# Mutating a minibinder against a Bifidobacterium nucleotidyltransferase domain protein

The target was a nucleotidyltransferase domain protein from Bifidobacterium.

Target sequence: MDGVVTFDDVREAASVVAPQHGVSEMYVYGSVARGDNHTDSDVDLIYSMGPGHKATAGTIMGLKDDLERRLGKDVSLISKRALLFNAEHTPSDRLFYNAIRADLKQVL

Starting minibinder: MSERKRELIRELRLSIEILRRAARAAAAGDPSAYNQAYDVLENGPSEARELRRNYPDDPEARRLLRELA

Structure prediction before any mutation:
């Protein structure tokens, strides 16, 4: 897919891919969430594991690779758990969280 | 036993790749870089210790542990 990825494209990809990896929530942030992304923009995603599932390296890479395959764009993944923990404990991560929180849109 | 060894090796290999990508993101000024690495940084030390303790003579295990050093 060589065009500009939309919110609906991300929601469709997430609905197929994320449950296969034990993910129960997913959010987009950044330019796709704002709707001002370009053809070369990354897709910035936050995910949350469902009960009984752990974010292993295998899960992270498998989720990333599968989403990139469907979207034709590079995907950046961060877990919701890491995002919230680091925002509470590190000033620079708190600034990051505050910068993106208004733009978050749930896609799963 | 060899199934667990194979699992640990795969997880550490993928962890190294995730950490390398996060390091490139950090060098590029991506503010999410640390968050991208976080779960791997949290889990990696215990997996490395288990691999070192239980499979110290495996050639691939030794290579991966050296790379993490």
């Amino acid at each position: 897919m060589d065009g500009v990825v939309t919110f609906d494209d991300v929601r469709e990809a997430a609905s197929v891919v994320a449950p296969q990896h034990g993910v129960s929530e997913m959010y987009v942030y950044g330019s796709v969430a704002r709707g001002d992304n370009h053809t070369d923009s990354d897709v910035d995603l936050i995910y949350s594991m469902g009960p009984g599932h752990k974010a292993t390296a295998g899960t992270i890479m498998g989720l990333k690779d599968d989403l990139e395959r469907r979207l034709g764009k590079d995907v950046s993944l961060i877990s919701k758990r890491a995002l919230l923990f680091n925002a509470e404990h590190t000033p620079s991560d708190r600034l990051f969280y505050n910068a993106i929180r208004a733009d978050l849109k749930q896609v799963l | 036993m060899s199934e667990r060894k194979r699992e640990l090796i795969r997880e550490l290999r993928l962890s190294i790749e995730i950490l390398r990508r996060a390091a490139r993101a950090a060098a590029a000024g991506d503010p999410s870089a640390y968050n991208q690495a976080y779960d791997v940084l949290e889990n990696g030390p215990s997996e490395a210790r288990e691999l070192r303790r239980n499979y110290p003579d495996d050639p691939e295990a030794r290579r991966l542990l050296r790379e993490l050093a």

All structures and outcomes here were computed, and none was measured in an experiment.

## Candidate 1: Glu11Tyr

Carrying Glu11Tyr, the binder was predicted to bind far worse than the starting design, which remained the running best. Glu11, in the binder's first helix, had rested against target Ala57 and hydrogen-bonded to the backbone of Ala57 and Gly58. A carboxylate suits exposed backbone NH groups, and a bulky phenol probably could not replace it. The mutant had no reliable binding pose.

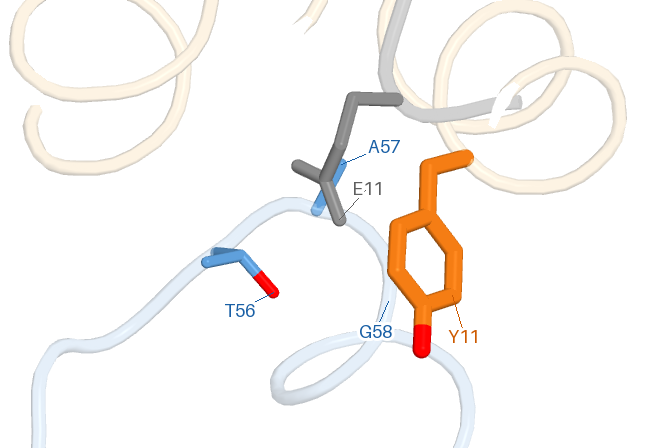
Glu11Tyr, with the old side chain in gray, the new one in orange, and target Thr56, Ala57 and Gly58 in blue. Throughout, dashed lines are the polar contacts of just the one model drawn; the discussion ignores those that don't recur across predictions.

## Candidate 2: Asn35Glu and Glu42Thr

The binder's second helix received Asn35Glu and Glu42Thr, and predicted binding declined steeply. Asn35 had touched target Ile78 and hydrogen-bonded to Asn86, while Glu42 had formed a salt bridge with target Arg81. The variant could not be placed with confidence. A new charge beside a hydrophobic residue, the loss of a charge pair, or both may have been responsible.

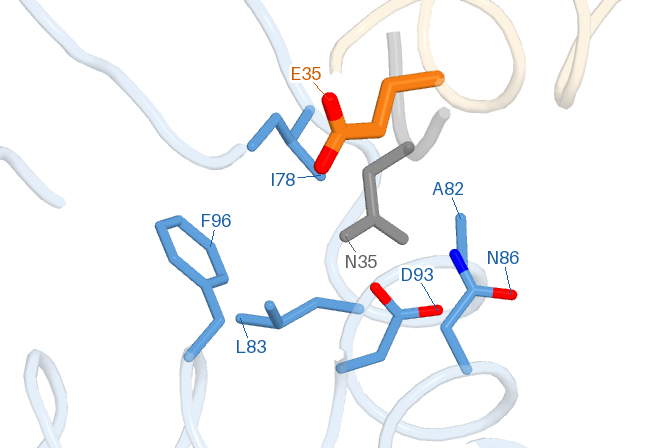
Asn35Glu near target Ile78, Ala82 and Asn86.

## Candidate 3: Ile18Ala and Asp39Gln

With Ile18Ala and Asp39Gln, the modelled complex appeared far less stable than the running best. In the first helix, Ile18 had covered target Ala57, Ile60 and Met61. In the second, Asp39 had hydrogen-bonded to target Ser79 and paired with Arg81. Hydrophobic bulk and a negative charge vanished together, so neither could be singled out, and no convincing pose emerged.

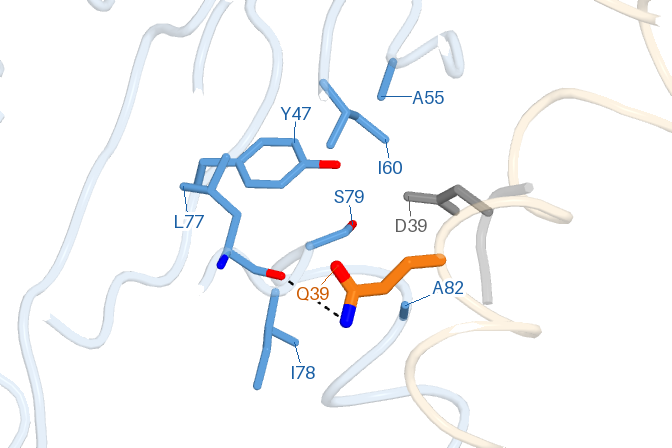
Asp39Gln among target Ala55, Ile60 and Ser79.

## Candidate 4: Glu11Met

The Glu11Met variant was predicted to perform far worse than the running best, and its placement on the target was uncertain. Methionine is flexible and roughly as long as glutamate, but accepts hydrogen bonds poorly. This suggested that the backbone of target Ala57 and Gly58 needed a polar partner, and that similar size was not enough.

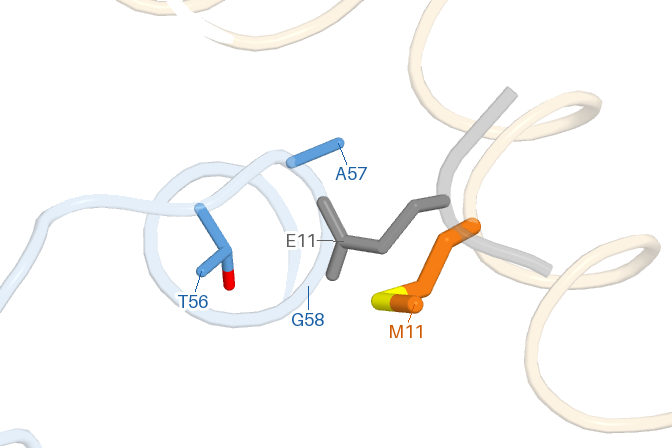
Glu11Met beside target Thr56, Ala57 and Gly58.

## Candidate 5: Ser32Leu and Gln36Met

Carrying Ser32Leu and Gln36Met in its second helix, the binder was expected to bind far worse than the running best. Leu32 kept serine's contact with target Phe96 and also reached Ile78. Met36, however, lost glutamine's hydrogen bond to target Ser76 and its packing against Ile78. Binder Glu11 and Tyr38 also stopped packing against target Ala57 and Asn86, respectively, hinting that the pair had shifted the wider interface.

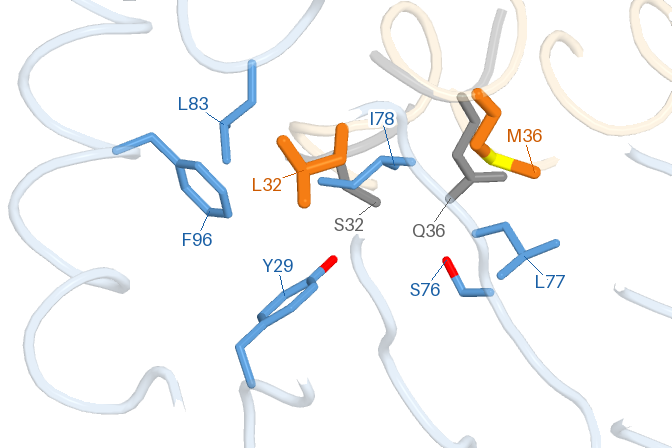
Ser32Leu and Gln36Met with target Ser76, Ile78 and Phe96.

## Candidate 6: Tyr34Arg

Tyr34Arg was introduced into the second helix, and predicted binding improved. Tyrosine had leaned on target Asn86, whereas arginine hydrogen-bonded to target Ser92 and formed a salt bridge with Asp93. Pairing a long, positive side chain with that acid apparently outweighed the contacts lost by binder Arg21 (with target Lys64) and Gln36 (with target Ser76 and Ile78). This became the running best.

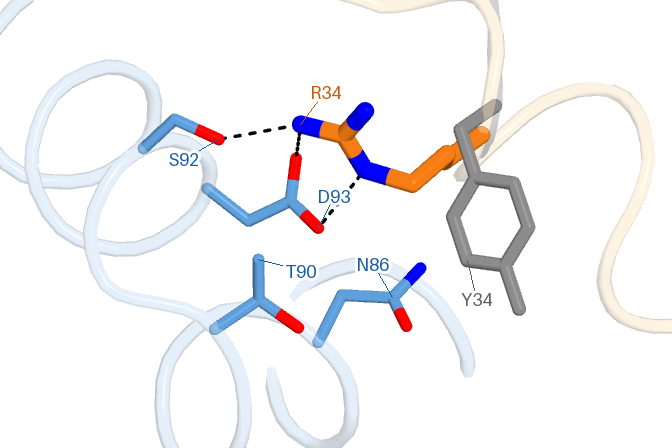
Tyr34Arg near target Asn86, Ser92 and Asp93.

## Candidate 7: Ser32Asp and Asn43Trp

With Ser32Asp and Asn43Trp, the computed complex looked far less stable than the running best and had no trustworthy arrangement. Ser32 had lain against target Phe96, and Asn43, further along the second helix, had hydrogen-bonded to the backbone of target Ala55. A carboxylate may have been unwelcome beside the aromatic ring, or tryptophan may have been too large for its site.

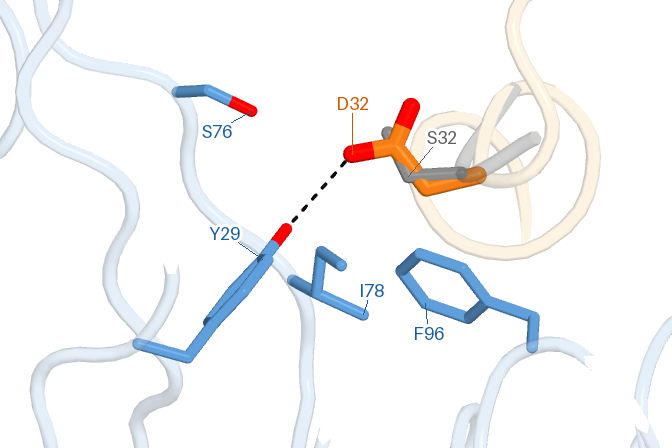
Ser32Asp with target Tyr29, Ile78 and Phe96.

## Candidate 8: Tyr38Phe

The Tyr38Phe variant performed better than the running best in the predictions and was carried forward. Without its hydroxyl, this second-helix ring still met target Ala82 and Phe85, though no longer Arg81. Meanwhile, binder Asp39 recovered the salt bridge with Arg81 seen in the starting design. A purely nonpolar ring may have suited the patch better, or left the arginine freer to pair.

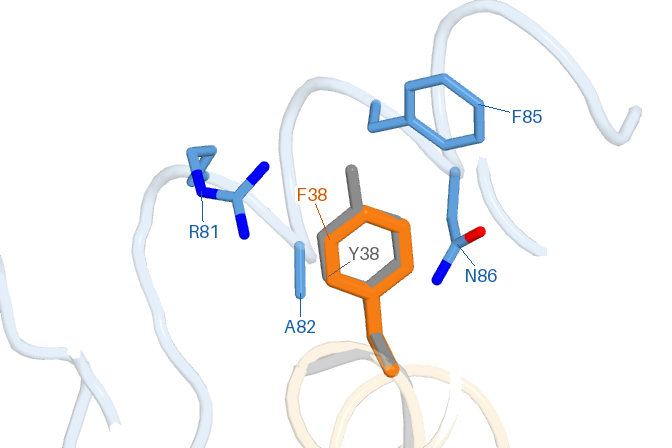
Tyr38Phe beside target Arg81, Ala82 and Phe85.

## Candidate 9: Arg21Glu and Asn43Thr

Carrying Arg21Glu and Asn43Thr, the binder was predicted to bind much like the running best, so neither was kept. Arg21, in the first helix, had sat near the similarly charged target Lys64. Reversing its charge might have helped, but Glu21 only grazed the lysine. Thr43 gave up asparagine's already faint contacts with target Lys54, Ala55 and Thr56.

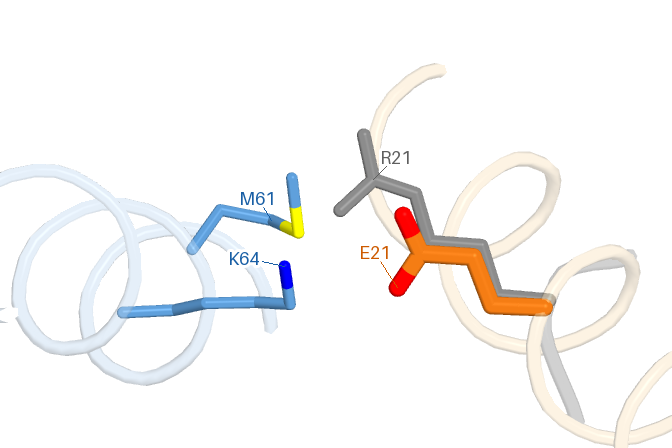
Arg21Glu near target Met61 and Lys64.

## Candidate 10: Glu11Ile and Asp39Gln

The binder received Glu11Ile and Asp39Gln, and predicted binding fell sharply, leaving no dependable pose. Isoleucine's side chain could not reproduce Glu11's hydrogen bonds to the target backbone, and neutral glutamine could not reproduce Asp39's salt bridge with target Arg81. Either loss might have been enough.

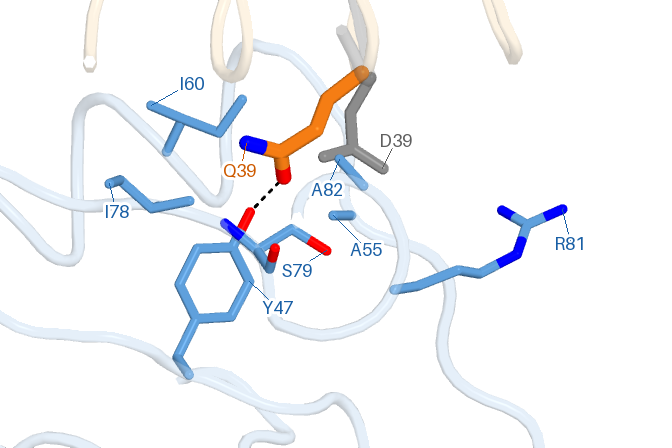
Asp39Gln with target Ala55, Ser79 and Arg81.

## Candidate 11: Asp39Val

With Asp39Val alone, the modelled complex appeared far less stable than the running best. Valine nestled against target Ala55, Thr56 and Ile60, but sacrificed the hydrogen bond to Ser79 and the salt bridge with Arg81. Binder Glu11 gained a hydrogen bond to target Thr56, while binder Asn35 lost touch with target Ala82. Nonpolar packing seemed a poor trade for the acid's interactions.

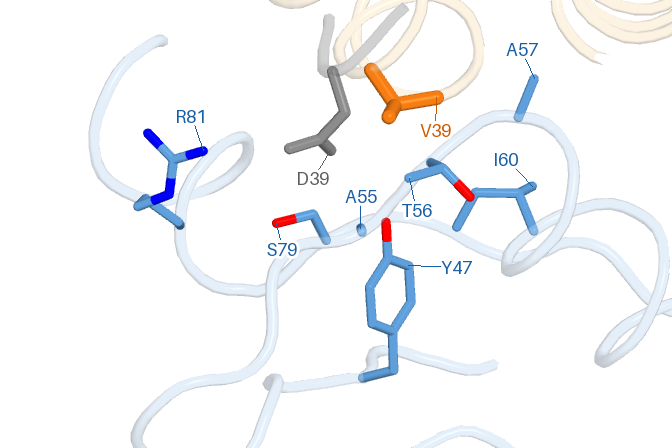
Asp39Val among target Ala55, Ile60, Ser79 and Arg81.

## Candidate 12: Asp39Glu and Glu47Gln

The variant with Asp39Glu and Glu47Gln was predicted to outperform the running best, and both mutations were kept. One methylene longer than aspartate, Glu39 preserved the interactions with target Ala55, Ser79 and Arg81 while adding packing against Ile60 and Ser79. Binder Glu11 and Phe38 also picked up contacts with target Thr56 and Arg81, respectively. Position 47, in the second helix, had no lasting target contact before or after. That made Glu39 the likelier contributor, although it was never tested alone.

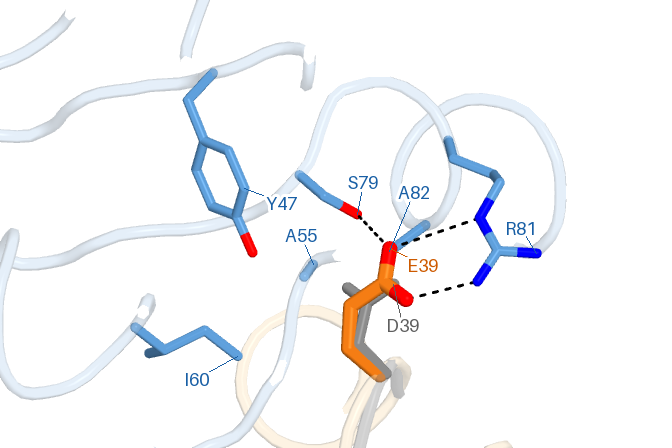
Asp39Glu among target Ala55, Ile60, Ser79 and Arg81.

## Candidate 13: Met1Pro and Asn43Thr

Carrying Met1Pro and Asn43Thr, the binder was expected to bind about as well as the running best, which stayed in place. Neither residue at the binder's N-terminus engaged the target steadily. Thr43 lost the hydrogen bond to the backbone of target Ala55, and the contacts just gained by binder Glu11 and Phe38 disappeared. These interactions seemed dispensable.

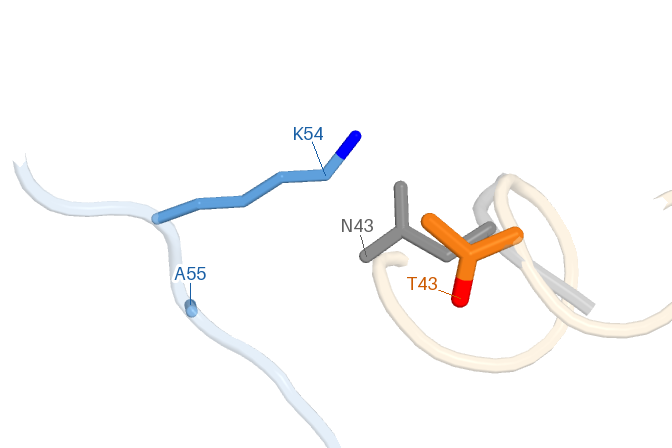
Asn43Thr beside target Lys54 and Ala55.

## Candidate 14: Glu11His

Glu11His was introduced, and computed binding declined heavily. Glutamate had packed against target Thr56 and Ala57 and bonded to the backbone of Ala57 and Gly58, whereas histidine merely brushed the latter two. Histidine can form hydrogen bonds, so polarity alone seemed insufficient. As with tyrosine and methionine, the missing carboxylate was the likely problem.

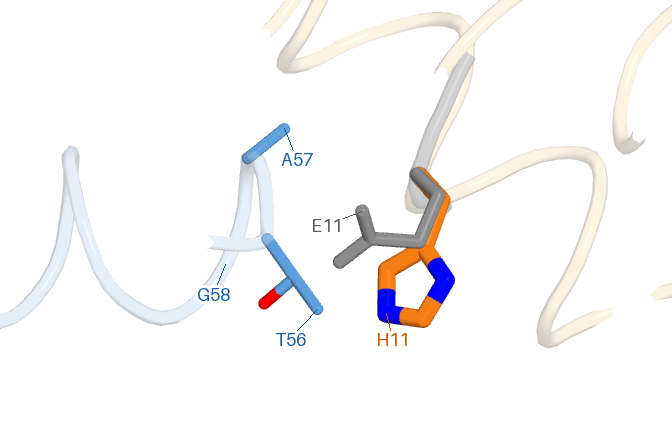
Glu11His near target Thr56, Ala57 and Gly58.

## Candidate 15: Ser15Leu and Gln36Ser

With Ser15Leu and Gln36Ser, the predicted complex looked far less stable than the running best. In the first helix, Leu15 hardly touched target Ala57, just like serine before it. Gln36 had by now regained its hydrogen bond to target Ser76 and its packing against Ile78, and the shorter Ser36 lost both. Binder Asn35 and Glu39 gained contacts, but Glu11 lost packing against target Thr56 and Ala57, as did binder Ile18 against target Ile60. The pair may have loosened the first helix's hold.

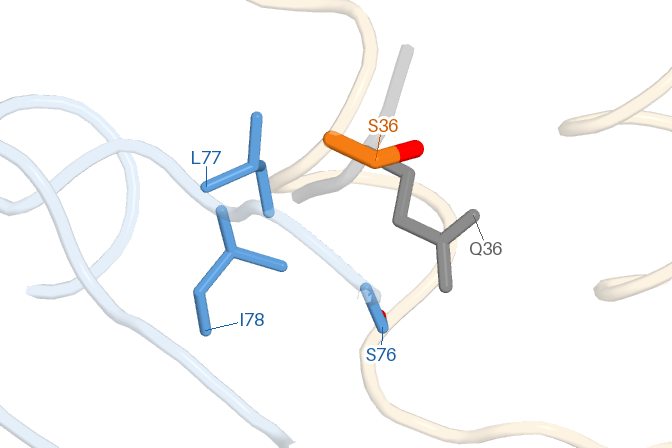
Gln36Ser with target Ser76, Leu77 and Ile78.

## Candidate 16: Asn35Gly and Arg63Glu

The binder received Asn35Gly and Arg63Glu, with essentially no change in predicted binding, and neither was retained. Glycine reduced Asn35's packing against target Ile78 and Ala82, and its hydrogen bond to Asn86, to glancing contacts. Position 63, in the third helix, had no persistent target contact either way. The contacts did not explain why the loss cost so little.

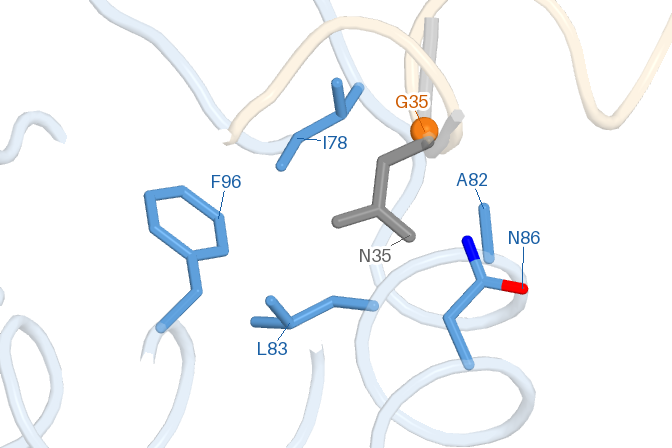
Asn35Gly near target Ile78, Ala82 and Asn86.

## Candidate 17: Glu42Gln and Asn43Thr

The variant with Glu42Gln and Asn43Thr was computed to perform on par with the running best and was set aside. Gln42 only skimmed target Arg81, ending a salt bridge, and Thr43 again lost the bond to target Ala55. Binder Glu11 also lost its packing against target Thr56. With binder Glu39 still paired to Arg81, a second acid was perhaps redundant.

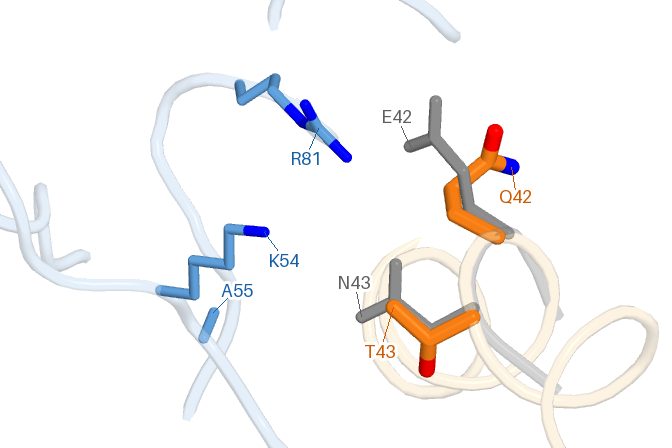
Glu42Gln and Asn43Thr with target Lys54, Ala55 and Arg81.

## Candidate 18: Ser32Phe

Carrying Ser32Phe, the binder was predicted to bind worse than the running best. Serine had contacted target Phe96, and phenylalanine additionally reached Tyr29, Ile78, Leu83 and Ile100. Binder Asn35 gained a hydrogen bond to the backbone of target Leu83, while binder Phe38 lost contact with target Arg81. The richer packing did not account for the decline, though the large ring may have strained the fit.

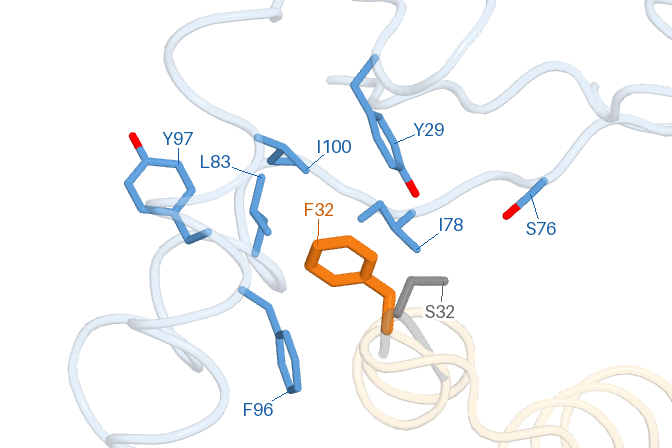
Ser32Phe among target Tyr29, Ile78, Leu83, Phe96 and Ile100.

## What this target wants from a binder

The overall best was candidate 12, which combined Tyr34Arg, Tyr38Phe, Asp39Glu and Glu47Gln. It had a confidently modelled interface and was predicted to bind far better than the starting design.

Final sequence: MSERKRELIRELRLSIEILRRAARAAAAGDPSARNQAFEVLENGPSQARELRRNYPDDPEARRLLRELA

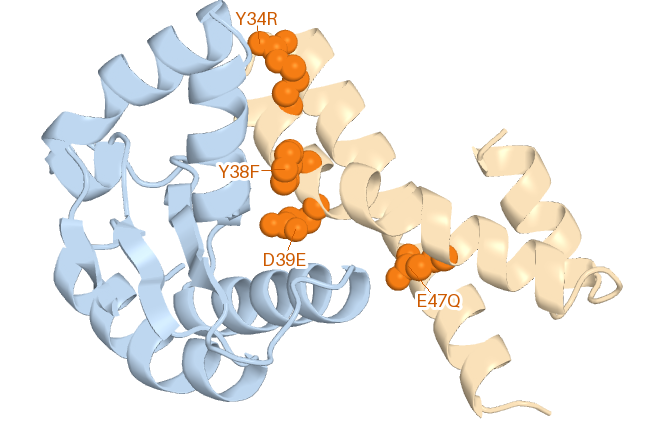
The final complex, with the target in pale blue, the binder in pale orange and side chains that differ from the start as orange spheres.

The predictions favored two acidic anchors on the binder. Glu11 met the backbone of target Ala57 and Gly58, while an acid at position 39, glutamate in the best design, engaged target Ser79 and Arg81. They also favored arginine at 34, facing target Ser92 and Asp93, and phenylalanine at 38, against target Ala82 and Phe85.

The best design kept hydrophobic Leu14 and Ile18 over target Ala57 and Met61, and Gln36 within reach of target Ser76, although none of these was mutated alone. Binder positions 21, 35, 42 and 43 each tolerated a substitution as part of a pair, without predicted gain.

The predictions argued against replacing either anchor with an uncharged side chain, and against enlarging binder Ser32, where only phenylalanine was tested in isolation. Extra hydrophobic contact did not reliably help, and the favored designs kept their charged groups matched to partners on the target.